User: The target is a bacterial four-helix bundle protein: MKIERFEDIKAWQEARVLVKMIYNATRSDRDFTGDYRFREQIQGASVSIMSNIAEGFSRRTTKEFVQFLFIAKGSVAEVQSQLYVALDQSYINGEKFDEFYSQSDEVARLISGFISYVLNKDKPHEPQERNKLKQLNELNKPEMLKEPK
The starting design is a 69-residue minibinder: MTAAERMRKEFRAYRLIYLQEEPDFTPEEKADYLAWRAAYEKGDEEEFRRALDRATDAFMRVDLRIAAR

The predicted pose of the binder on its target:
């Protein structure tokens, strides 16, 4: 996986999808829209996922990067808890809840996988491990990344 | 971001993850989390930062085990 900018990080890309889903939902139901305090909290938690991945990427050490990735994962957990509130208040229906929760699980999984990737890339101890990391990076060539349009 | 703001963000995030993943923590990993949480609750910023390294290592190990299933 070749990562040159935080936008190249899959976890960040899928977090962006989740943020779009949440913002659309906050505008799609009159009662959800009118619950300003709750709306602000879930929107903020979802945006924080993207922000913490990006901020961690800017840090100089792998340790700080990983700590911000865990902050981002915690923001996913916050969104997941809030989705139950949105369901219970009928701000979203069960189909939307399942859709949003599934997307949030995907984001959390990608963050955890990226933490493992970052740690293994930073300290390979054997030539075979380093060759495997190089092969994974080649699979993330630009033509294999998200297509525009 | 101030040190205090970062500290509050870290506390909230790790606690929420812990609540989700606690069944997968070993007793030693749980002890590292609880020591870190205790430092935060006492307001001991130096111990909070030192204990966070151990807590982060515990969370990383738990994540690896979950991913292997």
């Amino acid at each position: 996986m070749k990562i040159e900018r935080f936008e190249d990080i899959k976890a960040w890309q899928e977090a962006r999808v989740l943020v779009k889903m949440i913002y659309n939902a906050t505008r799609s139901d009159r009662d959800f829209t009118g619950d300003y305090r709750f709306r602000e909290q879930i929107q903020g938690a979802s945006v924080s996922i993207m922000s913490n991945i990006a901020e961690g990427f800017s840090r100089r050490t792998t340790k700080e990067f990983v700590q911000f990735l865990f902050i981002a994962k915690g923001s996913v957990a916050e969104v997941q808890s809030q989705l139950y509130v949105a369901l219970d208040q009928s701000y979203i229906n069960g189909e939307k809840f399942d859709e949003f929760y599934s997307q949030s699980d995907e984001v959390a999984r990608l963050i955890s996988g990226f933490i493992s990737y970052v740690l293994n890339k930073d300290k390979p101890h054997e030539p075979q491990e380093r060759n495997k990391l190089k092969q994974l990076n080649e699979l993330n060539k630009p033509e294999m990344l998200k297509e525009p349009k | 971001m101030t040190a205090a703001e970062r500290m509050r963000k870290e506390f909230r995030a790790y606690r929420l993850i812990y609540l989700q993943e606690e069944p997968d923590f070993t007793p030693e990993e749980k002890a590292d989390y609880l020591a870190w949480r205790a430092a935060y609750e006492k307001g001991d910023e130096e111990e909070f930062r030192r204990a966070l390294d151990r807590a982060t290592d515990a969370f990383m190990r738990v994540d690896l085990r979950i991913a292997a299933r």
Where does it sit on the target?

Expert: Binder helices 1 and 3 lie against the target helix carrying Lys63, Phe70, Ile71, Lys73 and Gly74, and helix 3 also reaches the target's Ser112 and Leu119. All structures and outcomes here are computed predictions, with nothing measured in a lab. Each design is compared with the best so far, called the reference.

User: Binder Lys9, in helix 1, only grazes target Asn52 and Ile71. What does Lys9→Tyr do?

Expert: It is predicted to be very harmful. The binder can no longer be placed with confidence, so there are no reliable contacts to explain why.

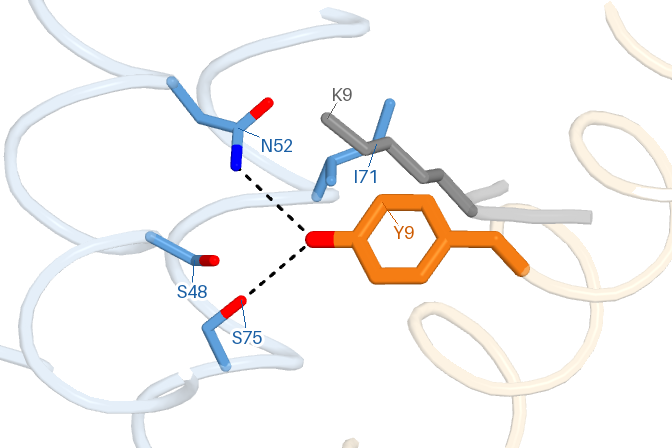
Lys9→Tyr, with the old side chain gray, the new one orange, and target Ser48, Asn52, Ile71 and Ser75 blue. These views use one predicted model apiece and draw its polar contacts as dashes; some don't hold up in repeat predictions, and the text doesn't count them.

User: What about Lys9→Tyr/Leu16→Asn? Leu16, further along helix 1, rests against target Glu78.

Expert: The calculation favors this pair, and it becomes the reference. Tyr9 hydrogen-bonds to target Ser48 and Asn52 and leans on Ile71. Asn16 hydrogen-bonds to the backbone of target Gly74 and touches Ala77, while binder Arg6 loses its salt bridge to target Glu64. Adding Asn16 is what turns the Tyr9 design around, perhaps because a short amide bonded to the backbone fixes the helix in place. Whether it would help without Tyr9 is unknown.

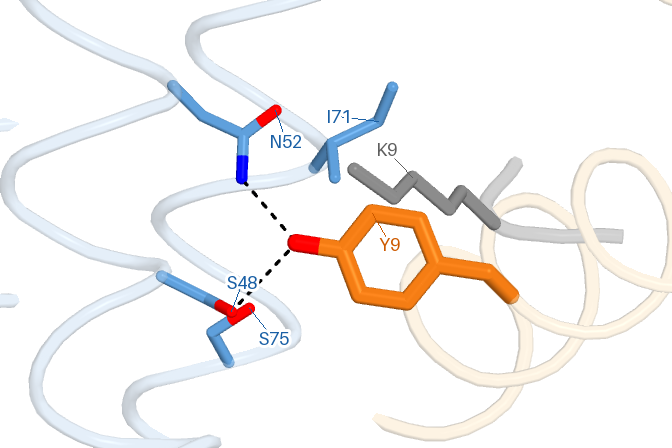
Lys9→Tyr in the double mutant, beside target Ser48, Asn52, Ile71 and Ser75.

User: Ile17 in binder helix 1 sits against target Phe70, Lys73 and Gly74. How does Ile17→Gln fare?

Expert: It is strongly disfavored, and no dependable binding arrangement emerges. An aromatic ring, a lysine's carbon chain and a glycine make a largely nonpolar surface, where a buried amide would probably lack hydrogen-bond partners.

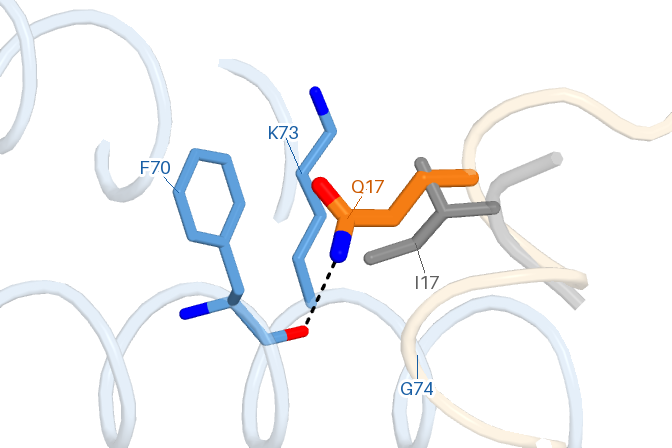
Ile17→Gln with target Phe70, Lys73 and Gly74.

User: Take Glu21→Lys/Leu64→Tyr. Glu21 in helix 1 forms a salt bridge with target Lys73, and Leu64 in helix 3 touches target Ser116 and Leu119.

Expert: That design is expected to be a much weaker binder. Lys21 finds no lasting partner, and Tyr64 merely brushes target Gln135 and Leu136. Reversing the charge beside a lysine and losing the leucine's fit could each be costly, but their effects can't be separated.

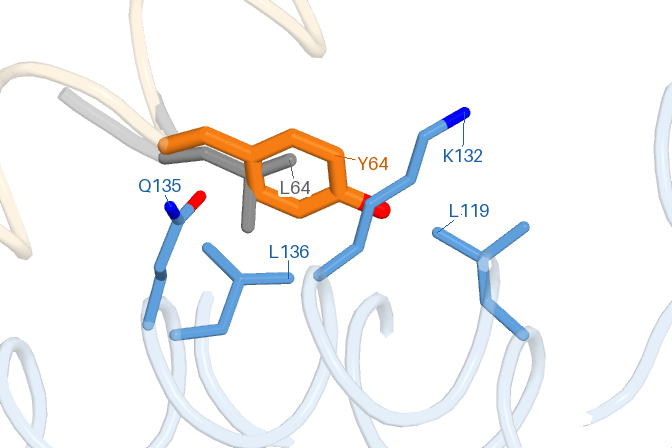
Leu64→Tyr, with the old binder laid onto the new pose, near target Leu119, Lys132, Gln135 and Leu136.

User: And Ile17→Met/Glu28→Arg? That replaces the isoleucine on target Phe70, Lys73 and Gly74, plus a helix 2 glutamate with no consistent target contact.

Expert: The pair is predicted to be very harmful, leaving the binder's position uncertain. Met17 is the likelier cause, since a flexible chain replaces a compact, branched one at the interface, though Arg28 can't be excluded.

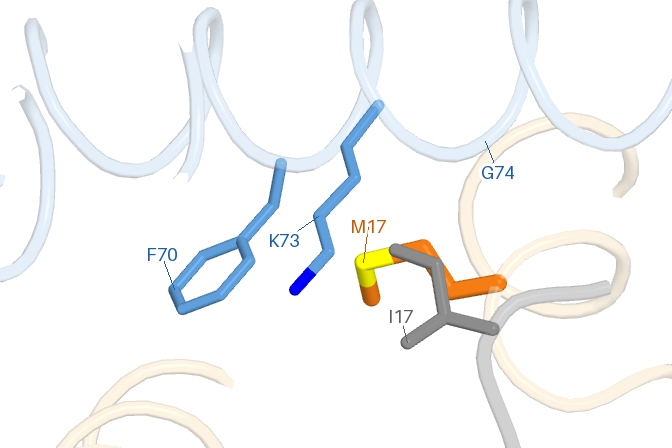
Ile17→Met with target Phe70, Lys73 and Gly74.

User: Met60 in binder helix 3 contacts target Lys63, Val66, Phe70 and Leu119. What happens with Met60→Glu?

Expert: This mutation is predicted to be helpful and joins the reference. Glu60 still lies against target Val66, Phe70 and Leu119, and now forms a salt bridge with Lys63. Its methylene groups apparently preserve enough nonpolar contact while its tip pairs with the charge.

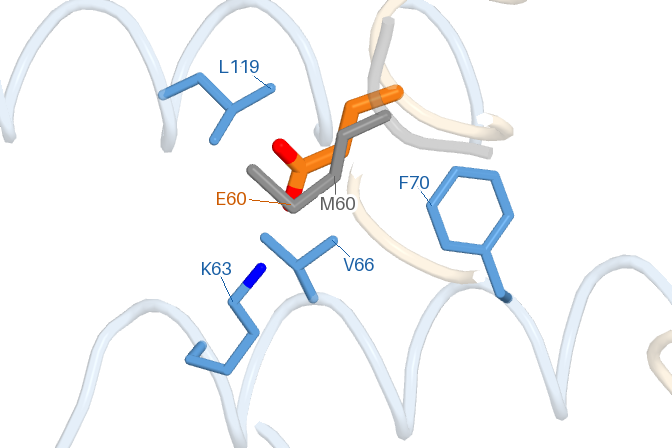
Met60→Glu among target Lys63, Val66, Phe70 and Leu119.

User: How about Tyr14→Ala/Asp63→Glu? Both old residues, in helices 1 and 3 respectively, touch target Phe70, and Asp63 also bonds to target Lys73 and Ser112.

Expert: The calculation strongly disfavors it. Glu63 keeps the aspartate's partners and adds target Ile115, but Ala14 makes no steady contact, and binder Thr56 and Glu60 also come away from target Phe70. Removing the tyrosine ring may loosen the cluster around that phenylalanine, although the pair doesn't isolate it.

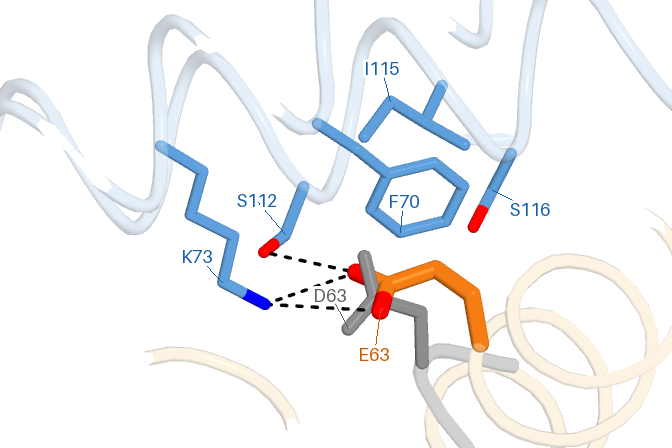
Asp63→Glu with target Phe70, Lys73, Ser112, Ile115 and Ser116.

User: What does Ile17→Phe do at the isoleucine's spot on target Phe70, Lys73 and Gly74?

Expert: A much weaker binder is expected, with no trustworthy placement. Given glutamine's result, and less directly methionine's, this spot seems to need isoleucine's size and shape as well as its nonpolar character.

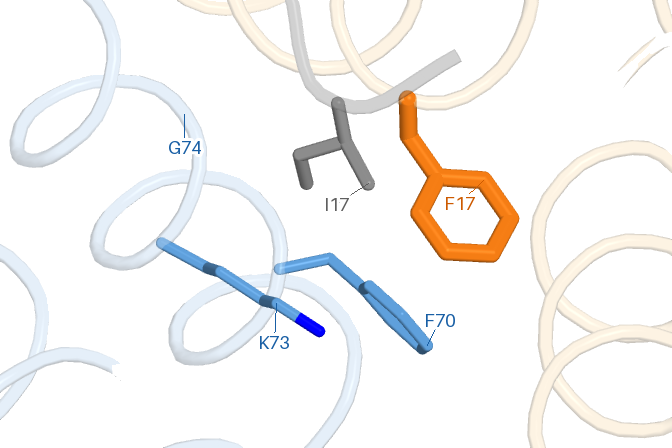
Ile17→Phe with target Phe70, Lys73 and Gly74.

User: Binder Asp53, in helix 3, hydrogen-bonds to target Gln67. What of Asp53→Gln?

Expert: It is disfavored. Gln53 only skims target Lys63 and Gln67, and the hydrogen bond is gone. The shorter, charged aspartate probably suits this spot near a lysine better.

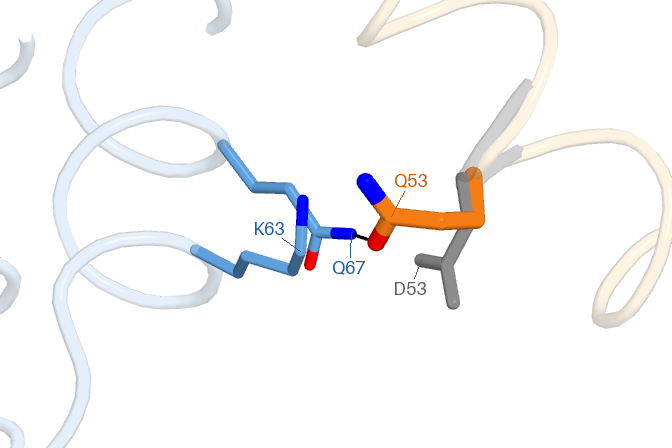
Asp53→Gln beside target Lys63 and Gln67.

User: Arg6, early in binder helix 1, lies on target Phe68. How does Arg6→Phe compare?

Expert: It is predicted to be harmful. Phe6 still touches target Phe68, and binder Tyr9 gains contact with target Asn52, so the contacts don't explain the decline.

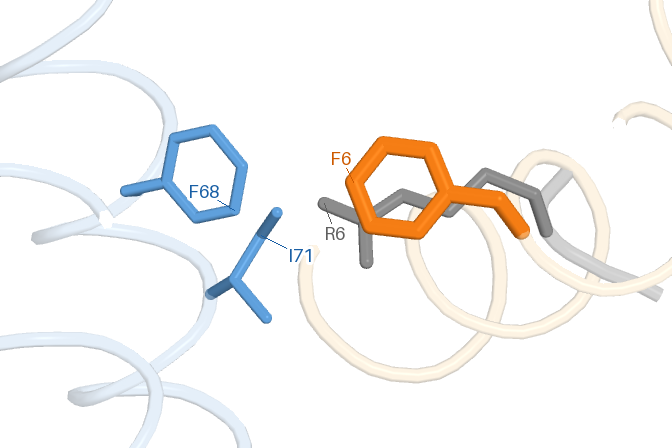
Arg6→Phe near target Phe68 and Ile71.

User: Consider Leu52→Phe/Asp63→Glu, both in helix 3. Leu52 touches target Gln67, and Asp63 engages target Phe70, Lys73 and Ser112.

Expert: This design is expected to be a stronger binder, and both mutations enter the reference. Each new residue keeps the same partners, while binder Thr56 gains a hydrogen bond to target Gln67 and binder Leu64 settles against target Leu119. The larger side chains may seat helix 3 better, but neither can be credited alone. Glu63's presence here also points to Ala14 as the earlier problem.

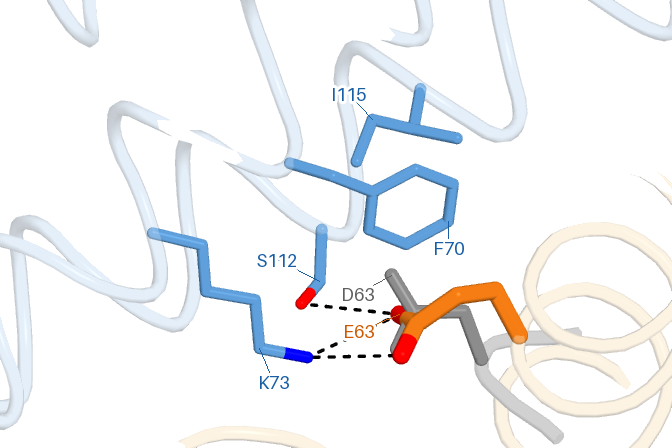
Asp63→Glu with target Phe70, Lys73, Ser112 and Ile115.

User: What if Asn16→Leu/Phe52→Leu restores two starting residues? Asn16 contacts target Gly74 and Ala77, and Phe52 rests on target Gln67.

Expert: That is heavily disfavored, and the prediction no longer settles on a complex. It echoes the first design, which also combines Tyr9 with Leu16, so the lost backbone hydrogen bond is a plausible cause, though position 52 may contribute.

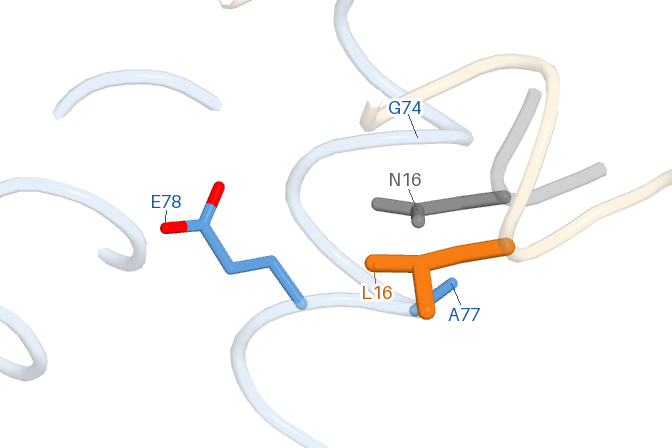
Asn16→Leu beside target Gly74, Ala77 and Glu78.

User: And Tyr14→Arg/Glu60→Asp? Tyr14 covers target Phe70 and Ile71, while Glu60 pairs with target Lys63 and touches Val66, Phe70 and Leu119.

Expert: The combination is predicted to be very harmful, and its position on the target is unresolved. Arginine would bring charge onto a nonpolar patch, and aspartate may be too short to supply both packing and a salt bridge. Either could be responsible.

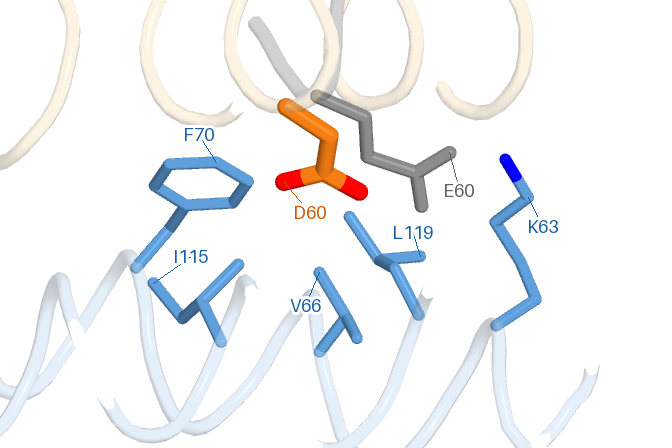
Glu60→Asp, with the variant laid onto the earlier design's pose, among target Lys63, Val66, Phe70 and Leu119.

User: Binder Glu10 in helix 1 hardly reaches target Ile71, and binder Phe59 in helix 3 meets target Phe70. What does Glu10→Phe/Phe59→Met give?

Expert: A weaker binder is expected. Phe10 lies against target Phe68 and Ile71, and Met59 keeps contact with target Phe70, so the contacts offer no clear explanation. Losing a ring-to-ring interaction at position 59 is one possibility.

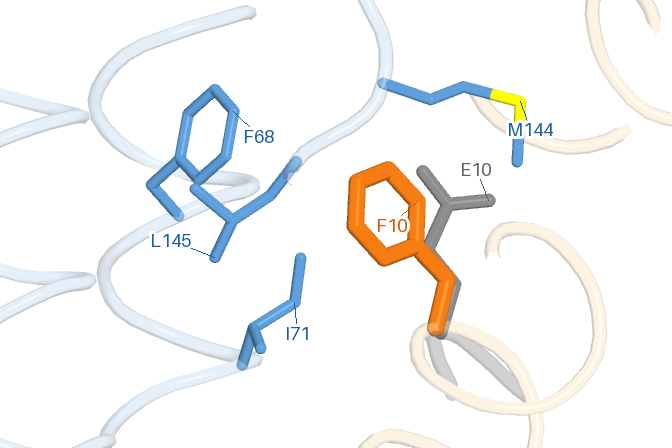
Glu10→Phe with target Phe68, Ile71, Met144 and Leu145.

User: What about Thr56→His/Glu60→Trp? Thr56 in helix 3 touches target Lys63 and Phe70 and hydrogen-bonds to Gln67, and Glu60 has its salt bridge to target Lys63.

Expert: The calculation disfavors it by a wide margin. His56 touches target Gln67 and Phe70, and Trp60 covers the glutamate's former neighbors, but the hydrogen bond and salt bridge disappear. The binder shifts, and its Asp53 and Asp57 lose their bonds to target Gln67 and Lys63, respectively. The added bulk probably pushes helix 3 off this polar network.

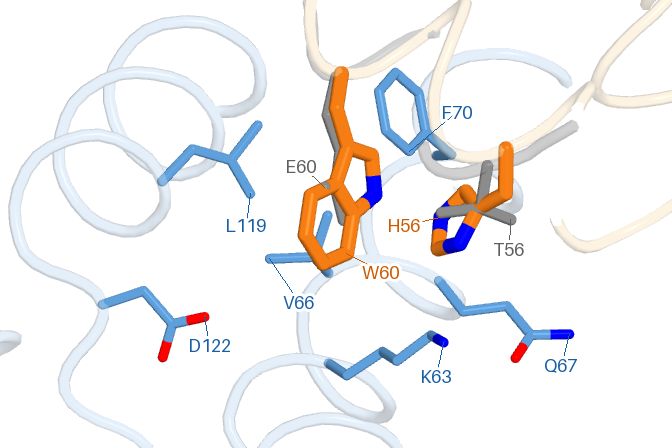
Thr56→His/Glu60→Trp among target Lys63, Val66, Gln67, Phe70 and Leu119.

User: How does Asn16→Leu/Leu64→Tyr fare, with Asn16 bonded to target Gly74 and Leu64 lying on target Ser116 and Leu119?

Expert: It is expected to bind far more weakly. Leu16 rests on target Glu78 without the backbone bond, and Tyr64 just grazes target Asn120. Binder Glu21 also loses its salt bridge to target Lys73. Both mutations appear in other strongly disfavored pairs, so both are suspect.

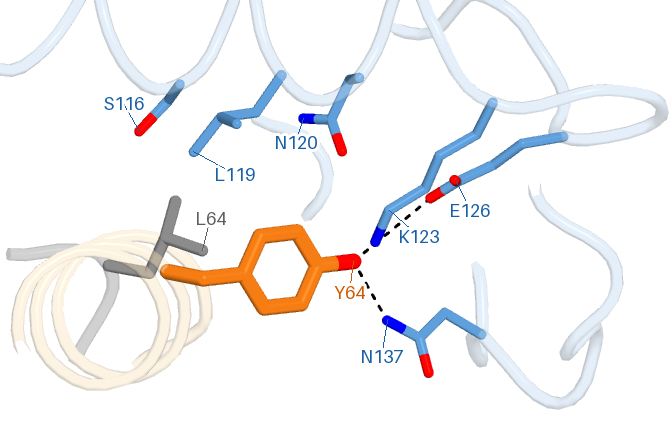
Leu64→Tyr near target Ser116, Leu119, Asn120 and Lys123.

User: Which design comes out best overall?

Expert: The reference carrying Lys9→Tyr/Leu16→Asn/Leu52→Phe/Met60→Glu/Asp63→Glu is strongly favored over the start, and its interface is confidently predicted. Its sequence is: MTAAERMRYEFRAYRNIYLQEEPDFTPEEKADYLAWRAAYEKGDEEEFRRAFDRATDAFERVELRIAAR

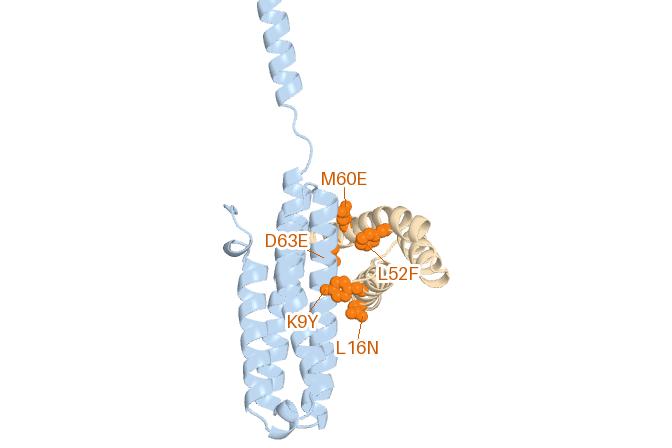
The whole final complex, with the target pale blue, the binder pale orange, and side chains that differ from the start as orange spheres.

User: So what does this target want from a binder?

Expert: The predictions favor nonpolar packing around target Phe70, supplied by a compact, branched Ile17 and aromatic rings at binder positions 14 and 59, though the evidence for the rings comes from paired mutations. On helix 1, they favor Tyr9 together with Asn16, hydrogen-bonding to target Ser48, Asn52 and the Gly74 backbone.

Around that core, they favor acids facing the target's lysines: binder Glu21 and Glu63 at Lys73, and binder Asp57 and Glu60 at Lys63. Short polar Asp53 and Thr56, with Phe52 alongside, engage target Gln67, and binder Leu64 covers target Leu119.

They disfavor replacing Ile17, lengthening Asp53 to glutamine, putting phenylalanine at position 6, and combining Tyr9 with Leu16. Paired mutations also warn against a positive charge at 21, bulky rings at 56 and 60, and tyrosine at 64.